Designing a minibinder against a phage protein

Target phage protein: MTDAPETYLFTPQEQAAHDIAQREQQKRADDDLKSVMSTEEGRRFMWRLLTESNVFGSSFSADPYLTAFKEGCRNFGLQMFEGLHRVCPELYALMADEAAKQQEKQS

Starting binder: MKKLLKKALKIVLFFIESLASQGNPEIREESLKEARERYEEASADPNLTEDDIVAFVFQAAGEVQMKLQ

Structure prediction before any mutation:
């Protein structure tokens, strides 16, 4: 008898079905992430999400609700950042290079 | 562009759901329900834009975080 996972108390059959569904959901998400990152348009959009989440900078506000709100946005960006490096690190590097080149054009 | 935005919306929903999973059970269920309703509305919108997805993402992520306090 193994310990229940931190979130689940199921029969063995129910646990197996849940684990399969979770793996399939993660795989679909990873595949979708690769697909979006495979196009320049997708990379521009993902870069926009990262920069607007403020993952590369810091946010601070004297209002605790605004600080928490901005932390949520940054936490979303951090989860996306982790996924990009786990799933498609070479396409992440390409995205960052494309963003740097776009910045050069504007200077 | 429409296919790209729908795929991006699915990715965004997945990360919002991952963020919401850090909350207590009540906050998690409410946040997930709201996120999926917004996803369904956005997915059905023939005029979906990048700006619409960005607004959805950060409103949902911010609201989830505020509920965790």
């Amino acid at each position: 008898m193994t310990d229940a996972p931190e979130t689940y108390l199921f029969t063995p059959q129910e646990q197996a079905a849940h684990d399969i569904a979770q793996r399939e959901q993660q795989k679909r998400a990873d595949d979708d992430l690769k697909s979006v990152m495979s196009t320049e348009e997708g990379r521009r959009f993902m870069w926009r999400l990262l920069t607007e989440s403020n993952v590369f900078g810091s946010s601070f506000s004297a209002d605790p609700y605004l600080t928490a709100f901005k932390e949520g946005c940054r936490n979303f960006g951090l989860q996306m950042f982790e996924g990009l490096h786990r799933v498609c690190p070479e396409l992440y590097a390409l995205m960052a290079d494309e963003a740097a080149k776009q910045q050069e054009k504007q200077s | 562009m429409k296919k790209l935005l729908k795929k991006a919306l699915k990715i965004v929903l997945f990360f919002i759901e991952s963020l919401a999973s850090q909350g207590n059970p009540e906050i998690r269920e409410e946040s997930l329900k709201e996120a999926r309703e917004r996803y369904e509305e956005a997915s059905a919108d023939p005029n979906l834009t990048e700006d619409d997805i960005v607004a959805f993402v950060f409103q949902a992520a911010g609201e989830v975080q505020m509920k965790l306090q």

All structures and outcomes described here are computed predictions, not experimental measurements.

1. What does I11→V/L19→I do to the starting design? It is predicted to be harmless, and the start remains the incumbent, the best design so far. In the binder's first helix, the shorter V11 keeps target D32 and L33 but loses V36, while I19 settles against target N75, F76 and Q79, a region leucine only grazes. The loss and gain may offset each other.

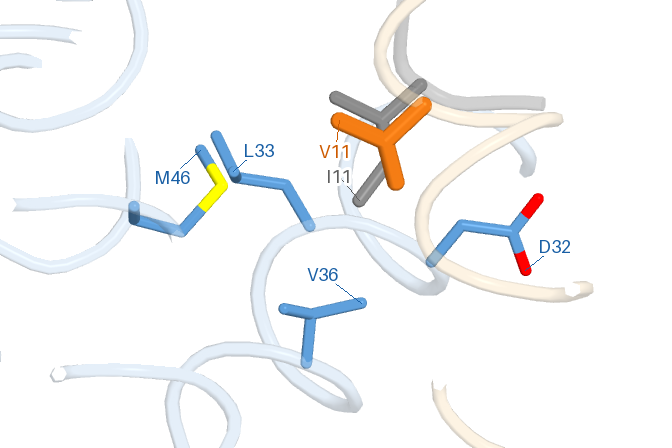
I11→V near target D32, L33, V36 and M46, with the old side chain gray, the new one orange and target residues blue. Each close-up shows one of several predicted models, with close polar atoms joined by dashes; the discussion ignores those that don't recur across predictions.

2. How does F14→Y/E63→G fare? The predicted effect is positive, and this variant becomes the incumbent. Tyrosine in the first helix keeps target A29 and trades packing against Q25 and Q26 for a hydrogen bond to Q26. In the third helix, glycine replaces a glutamate that only brushes target F69. Either the new bond or removing a charge beside an aromatic ring could help.

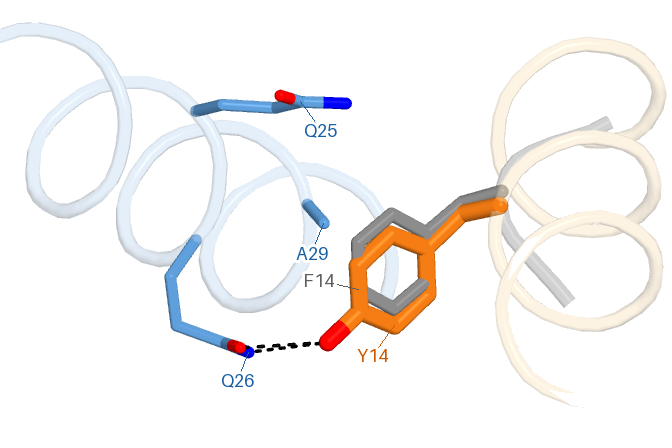
F14→Y beside target Q25, Q26 and A29.

3. What follows from A8→V/I53→L/Q59→F? It is expected to reduce affinity and is dropped. Binder V8 adds target V36 to its contact with F45, L53 meets target F45 as isoleucine does, and position 59 still hardly reaches target F69. These contacts do not explain the decline.

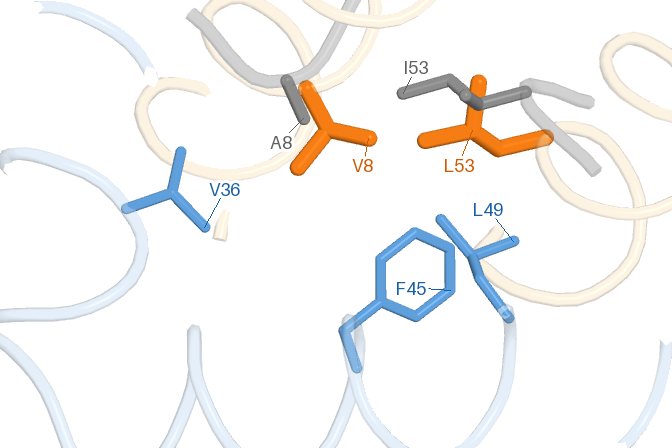
A8→V and I53→L with target V36, F45 and L49.

4. Does Y14→F/Q59→E make a difference? The predicted effect is neutral, so the incumbent stays. Binder F14 exchanges the hydrogen bond to target Q26 for packing along Q25 and Q26, and E59 makes no lasting contact. That bond therefore looks dispensable, which hints, without proving it, that E63→G matters in variant 2.

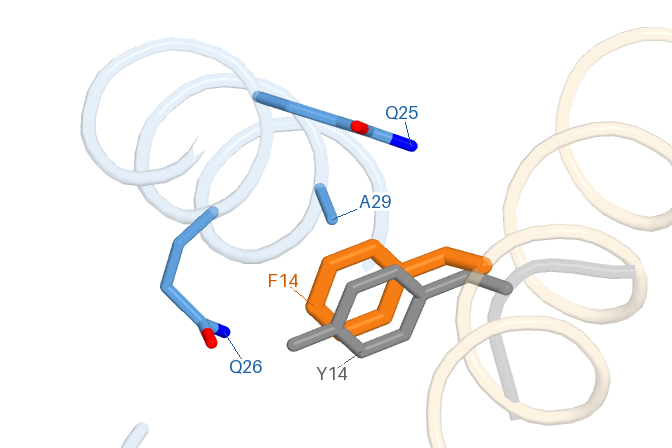
Y14→F beside target Q25, Q26 and A29.

5. What happens with V54→H/V57→K in the third helix? The pair is predicted to be harmful and is not kept. The valines cover target F45, R48 and F76. Their replacements retain those partners and add hydrogen bonds, histidine to target R48 and lysine to target S53. Burying larger polar groups beside aromatic rings may cost more than the bonds repay.

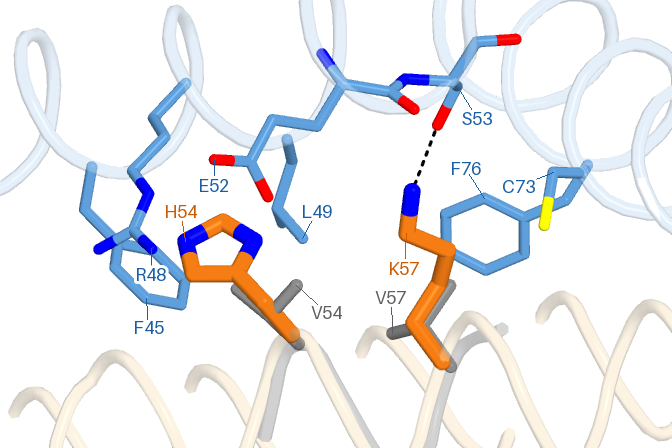
V54→H and V57→K among target F45, R48, L49, E52, S53, C73 and F76.

6. How does the binder respond to Q22→L/F58→A? Affinity is expected to stay about the same, and the incumbent stands. Binder position 22 has little contact either way. In the third helix, alanine keeps target F69 but gives up the ring's contacts with E52, S53 and C73. The large ring may contribute less than its reach suggests, although a new contact between binder F15 and target G83 could compensate.

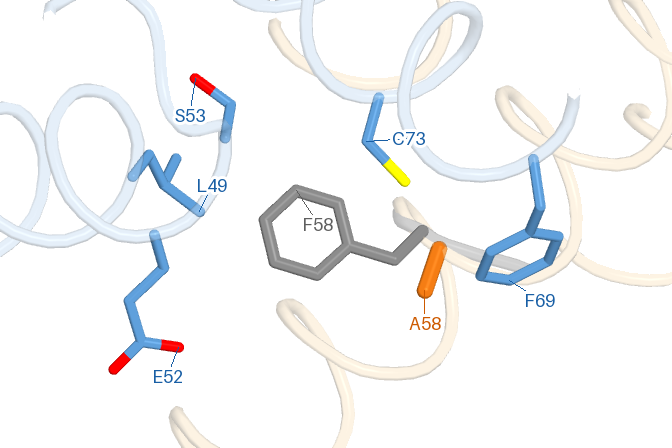
F58→A with target L49, E52, S53, F69 and C73.

7. What comes of I11→F/Y14→F in the first helix? This variant is expected to enhance affinity and takes over as incumbent. Binder F11 keeps target D32, L33 and V36 and extends to M46, F76 and M80. Binder F14 loses the hydrogen bond but lies against target Q25, Q26, A29 and Q79. Fuller coverage of the hydrophobic surface is a plausible cause, though neither replacement is tested alone.

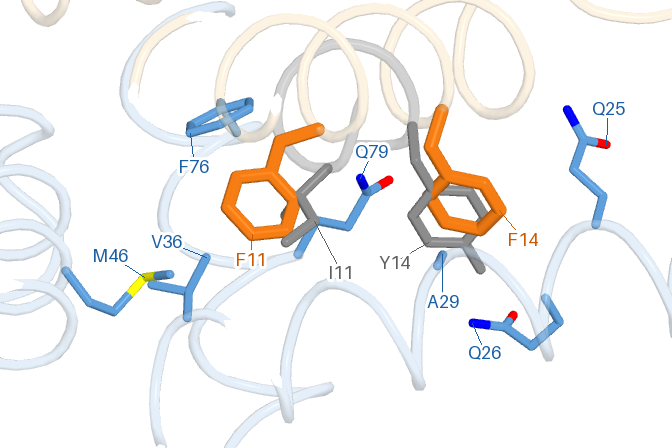
I11→F and Y14→F with target Q25, Q26, A29, V36, M46, F76 and Q79.

8. Where does Q59→D/A61→F lead? The predicted effect is strongly negative, and both replacements are discarded. Binder position 59 still only skims target F69, while F61 adds target C73 to alanine's contact with F76. Over in the first helix, binder F11 loses target D32 and V36, and K7 loses its salt bridge to target D32. A bulky ring at 61 may shift how the whole binder sits.

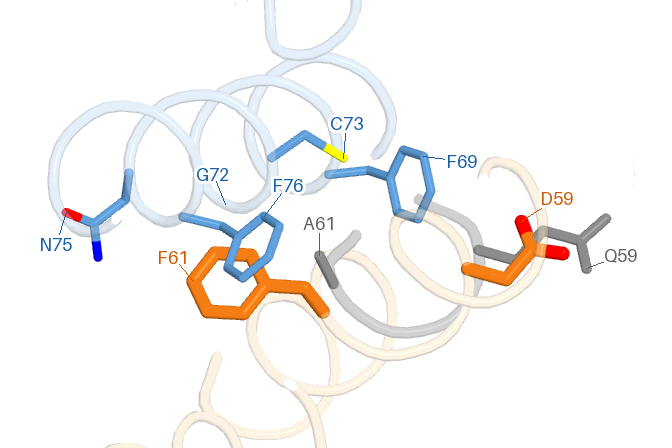
A61→F and Q59→D near target F69, G72, C73, N75 and F76.

9. What about A61→N/M66→Y? It is predicted to be very harmful, leaving the incumbent in place. Binder N61 stays on target F76 and forms a hydrogen bond to the backbone of G72. Near the end of the third helix, tyrosine loses methionine's hold on target A68 and F69. The flexible methionine may fit that patch better, or a polar amide may be costly beside target F76.

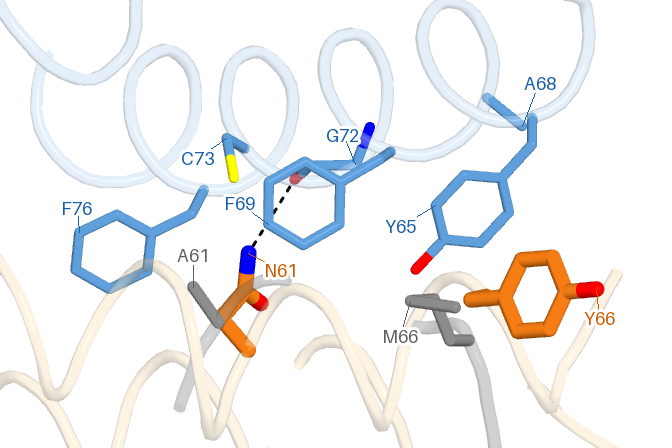
A61→N and M66→Y with target Y65, A68, F69, G72, C73 and F76.

10. What is the effect of K10→R/F11→I/A61→T? The combination is predicted to be helpful and becomes the incumbent. Binder R10 preserves the salt bridge to target D32, T61 stays against target F76, and I11 withdraws from target M46, F76 and M80. Elsewhere, binder K2 gains a salt bridge to target E41, and L4 regains target V36 and E41. Better seating of the first helix may outweigh the lost ring, but no single replacement can be credited.

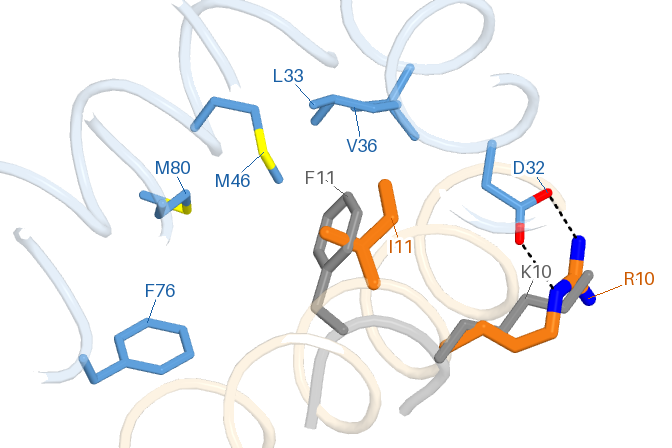
F11→I and K10→R beside target D32, L33, V36, M46, F76 and M80.

11. How does E17→L/Q65→R compare with the incumbent? It is expected to reduce affinity sharply and is set aside. Leucine cannot make the hydrogen bond that binder E17 offers target Q25. In the third helix, R65 forms a salt bridge with target E71 but abandons glutamine's packing against A68 and G72. The new charge pair apparently cannot make up for what is lost.

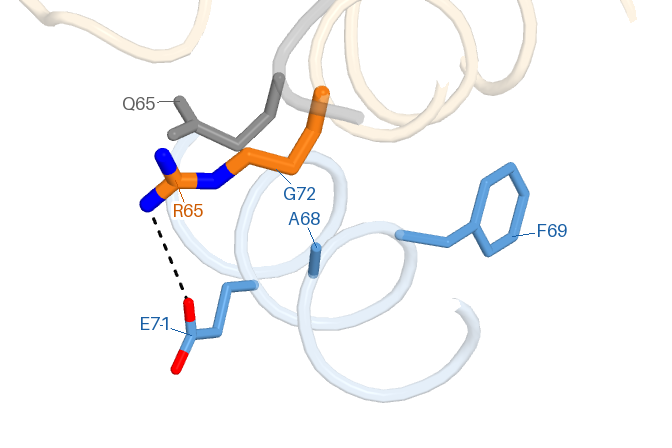
Q65→R near target A68, F69, E71 and G72.

12. What does K7→M/T61→V/M66→E bring? The predicted effect is large and negative, so none of it carries forward. Binder M7 still lies against target S35 and V36 but lacks lysine's hydrogen bond to S35. Binder V61 shifts from target F76 to G72 and C73, and E66 loses most of methionine's contact with target Y65 and F69. A charge probably suits that aromatic patch poorly, though any of the replacements could contribute.

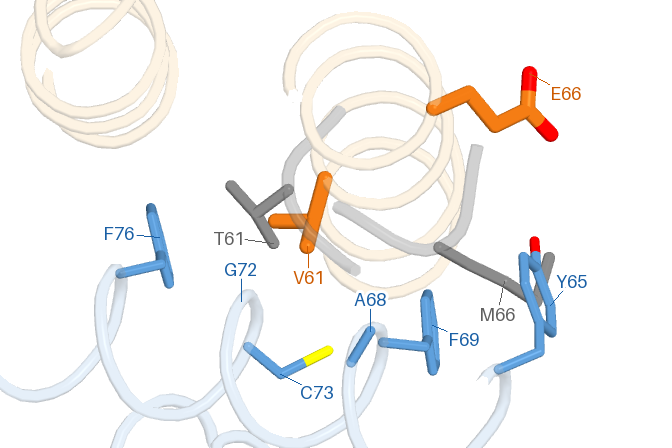
T61→V and M66→E with target Y65, A68, F69, G72, C73 and F76.

13. Does E50→Y/Q65→K alter the prediction? Yes, the pair is predicted to be very harmful and is rejected. Early in the third helix, tyrosine replaces a like-charge approach to target E41 with a hydrogen bond, but sacrifices the salt bridge to target R48. Binder K65 keeps target A68 and loses G72. The salt bridge may be worth more than relief from the repulsion.

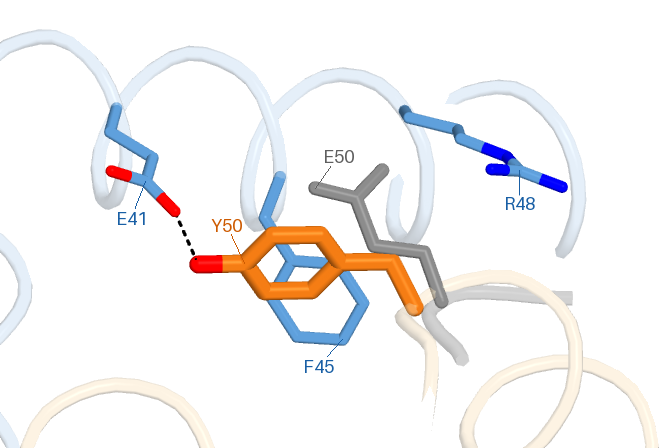
E50→Y beside target E41, F45 and R48.

14. How does I53→L/G62→M turn out? A steep fall in affinity is expected, and the incumbent remains. Binder L53 keeps target F45. Methionine rests on target F69, where glycine only lightly meets A68, F69, G72 and C73, and neighboring binder T61 loses target F76. There may be too little room for a long side chain at 62, although I53→L also appears in unfavorable variant 3.

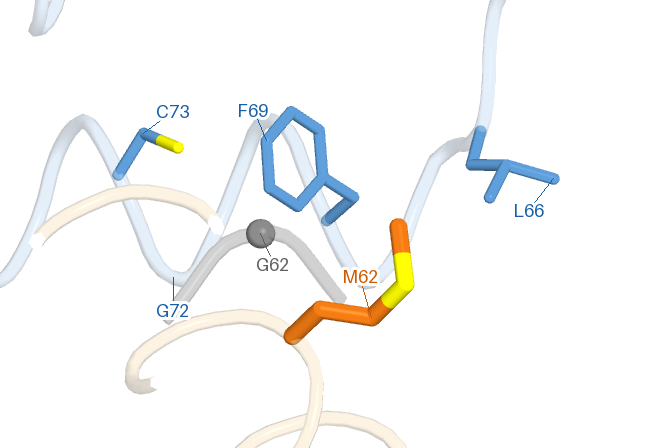
G62→M near target L66, F69, G72 and C73.

15. What results from K7→M/Q22→M/E50→L? The predicted effect is strongly negative, and the variant is dropped. Binder position 22 stays at the fringe, near target Q79. Binder M7 and L50 preserve their predecessors' packing but lose, respectively, the hydrogen bond to target S35 and the salt bridge to target R48. Together with variants 12 and 13, this suggests that packing alone does not substitute for these polar links.

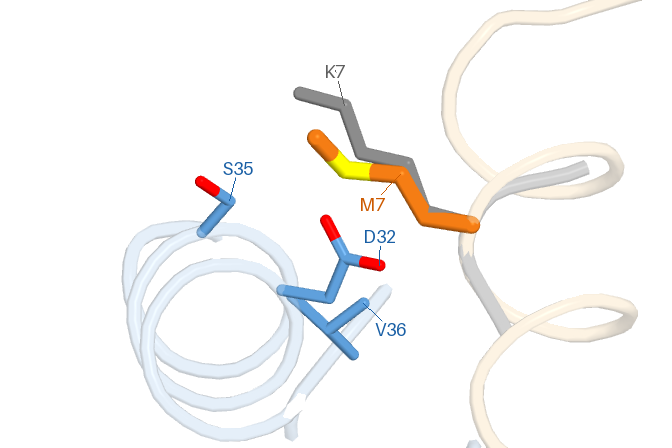
K7→M beside target D32, S35 and V36.

16. And V12→T/E17→M/L19→F, all in the first helix? These are expected to reduce affinity greatly and are not retained. Threonine keeps valine's contact with target F76 but brings a hydroxyl to that nonpolar surface. Binder M17 loses the hydrogen bond to target Q25, and F19 keeps target N75 while losing F76 and Q79. Poorer packing around target F76 and the missing bond are both plausible causes.

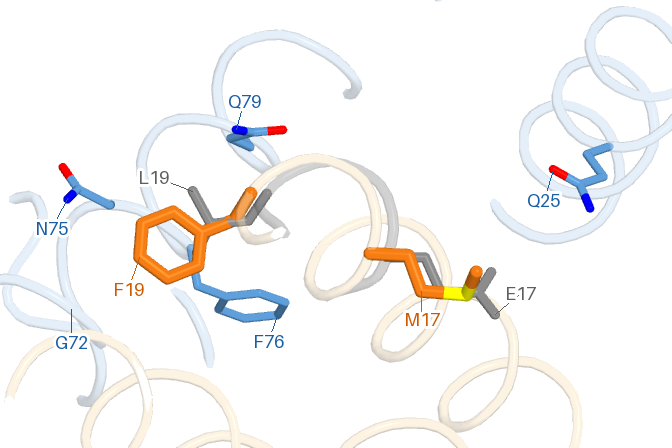
L19→F and E17→M with target Q25, G72, N75, F76 and Q79.

17. What does I11→E/F15→Y do? It is predicted to be highly harmful, so the incumbent holds. Binder E11 loses target V36 and places a negative charge beside D32 and hydrophobic L33. Binder Y15 keeps target F76, Q79 and M80 but loses G83. Repulsion and charge burial at 11 are likely costs, since nonpolar valine, isoleucine and phenylalanine are all accommodated there, but tyrosine may share the blame.

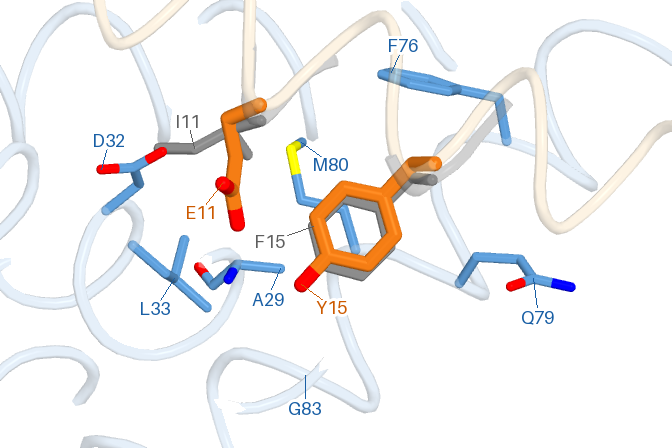
F15→Y and I11→E among target A29, D32, L33, F76, Q79, M80 and G83.

18. How does R28→N/F58→I/Q65→S perform? The predicted effect is negative, and the incumbent is kept. Binder position 28, in the second helix, has no stable target contact in either form. Binder I58 retains target F69 and C73 but loses E52, while S65 trades packing against target A68 and G72 for a hydrogen bond to the A68 backbone. Because variant 6 tolerates alanine at 58, suspicion leans toward position 65, or the accompanying loss of binder E17's bond to target Q25.

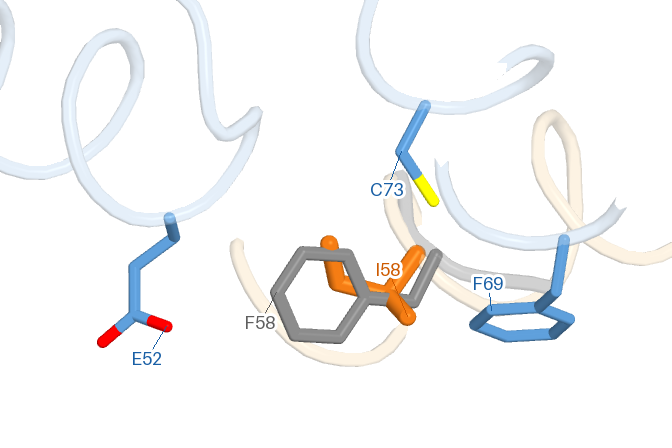
F58→I beside target E52, F69 and C73.

The best design overall is variant 10, which is predicted to be far better than the start. It carries K10→R/A61→T/E63→G, with positions 11 and 14 back at their original residues.

Final binder: MKKLLKKALRIVLFFIESLASQGNPEIREESLKEARERYEEASADPNLTEDDIVAFVFQATGGVQMKLQ

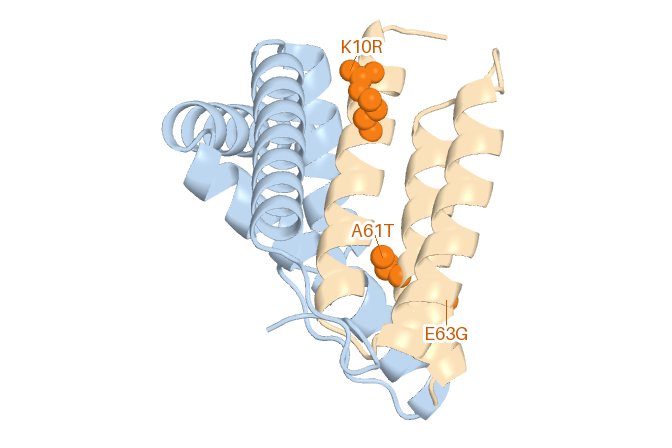
The final complex, with the target pale blue, the binder pale orange and side chains that differ from the start as orange spheres.

What does this target want from a binder? The predictions favor a hydrophobic face formed by the first and third helices. Binder L4 and I11 cover target V36, with I11 also reaching L33. Binder A8, I53 and V54 surround target F45, while binder V12, F15, I16, L19, V57 and T61 gather around target F76. An aromatic ring at binder position 14 suits target Q26 and A29, and methionine at 66 suits target Y65 and F69.

Around that face, the favored designs keep polar partners: binder K7 for target S35, a positive side chain at 10 for target D32, binder E17 for target Q25, and acidic side chains at 50 and 51 for target R48. They also keep glutamine at 65 against target A68 and G72, alanine or threonine at 61, and glycine at 62 and 63.

Because every variant combines replacements, the cautions are inferences. The predictions disfavor a negative charge at binder position 11 or 66, large polar residues at 54 and 57, bulk at 61 or 62, and trading the polar links at the rim for hydrophobic side chains. Added contacts or hydrogen bonds alone are no assurance of better predicted binding.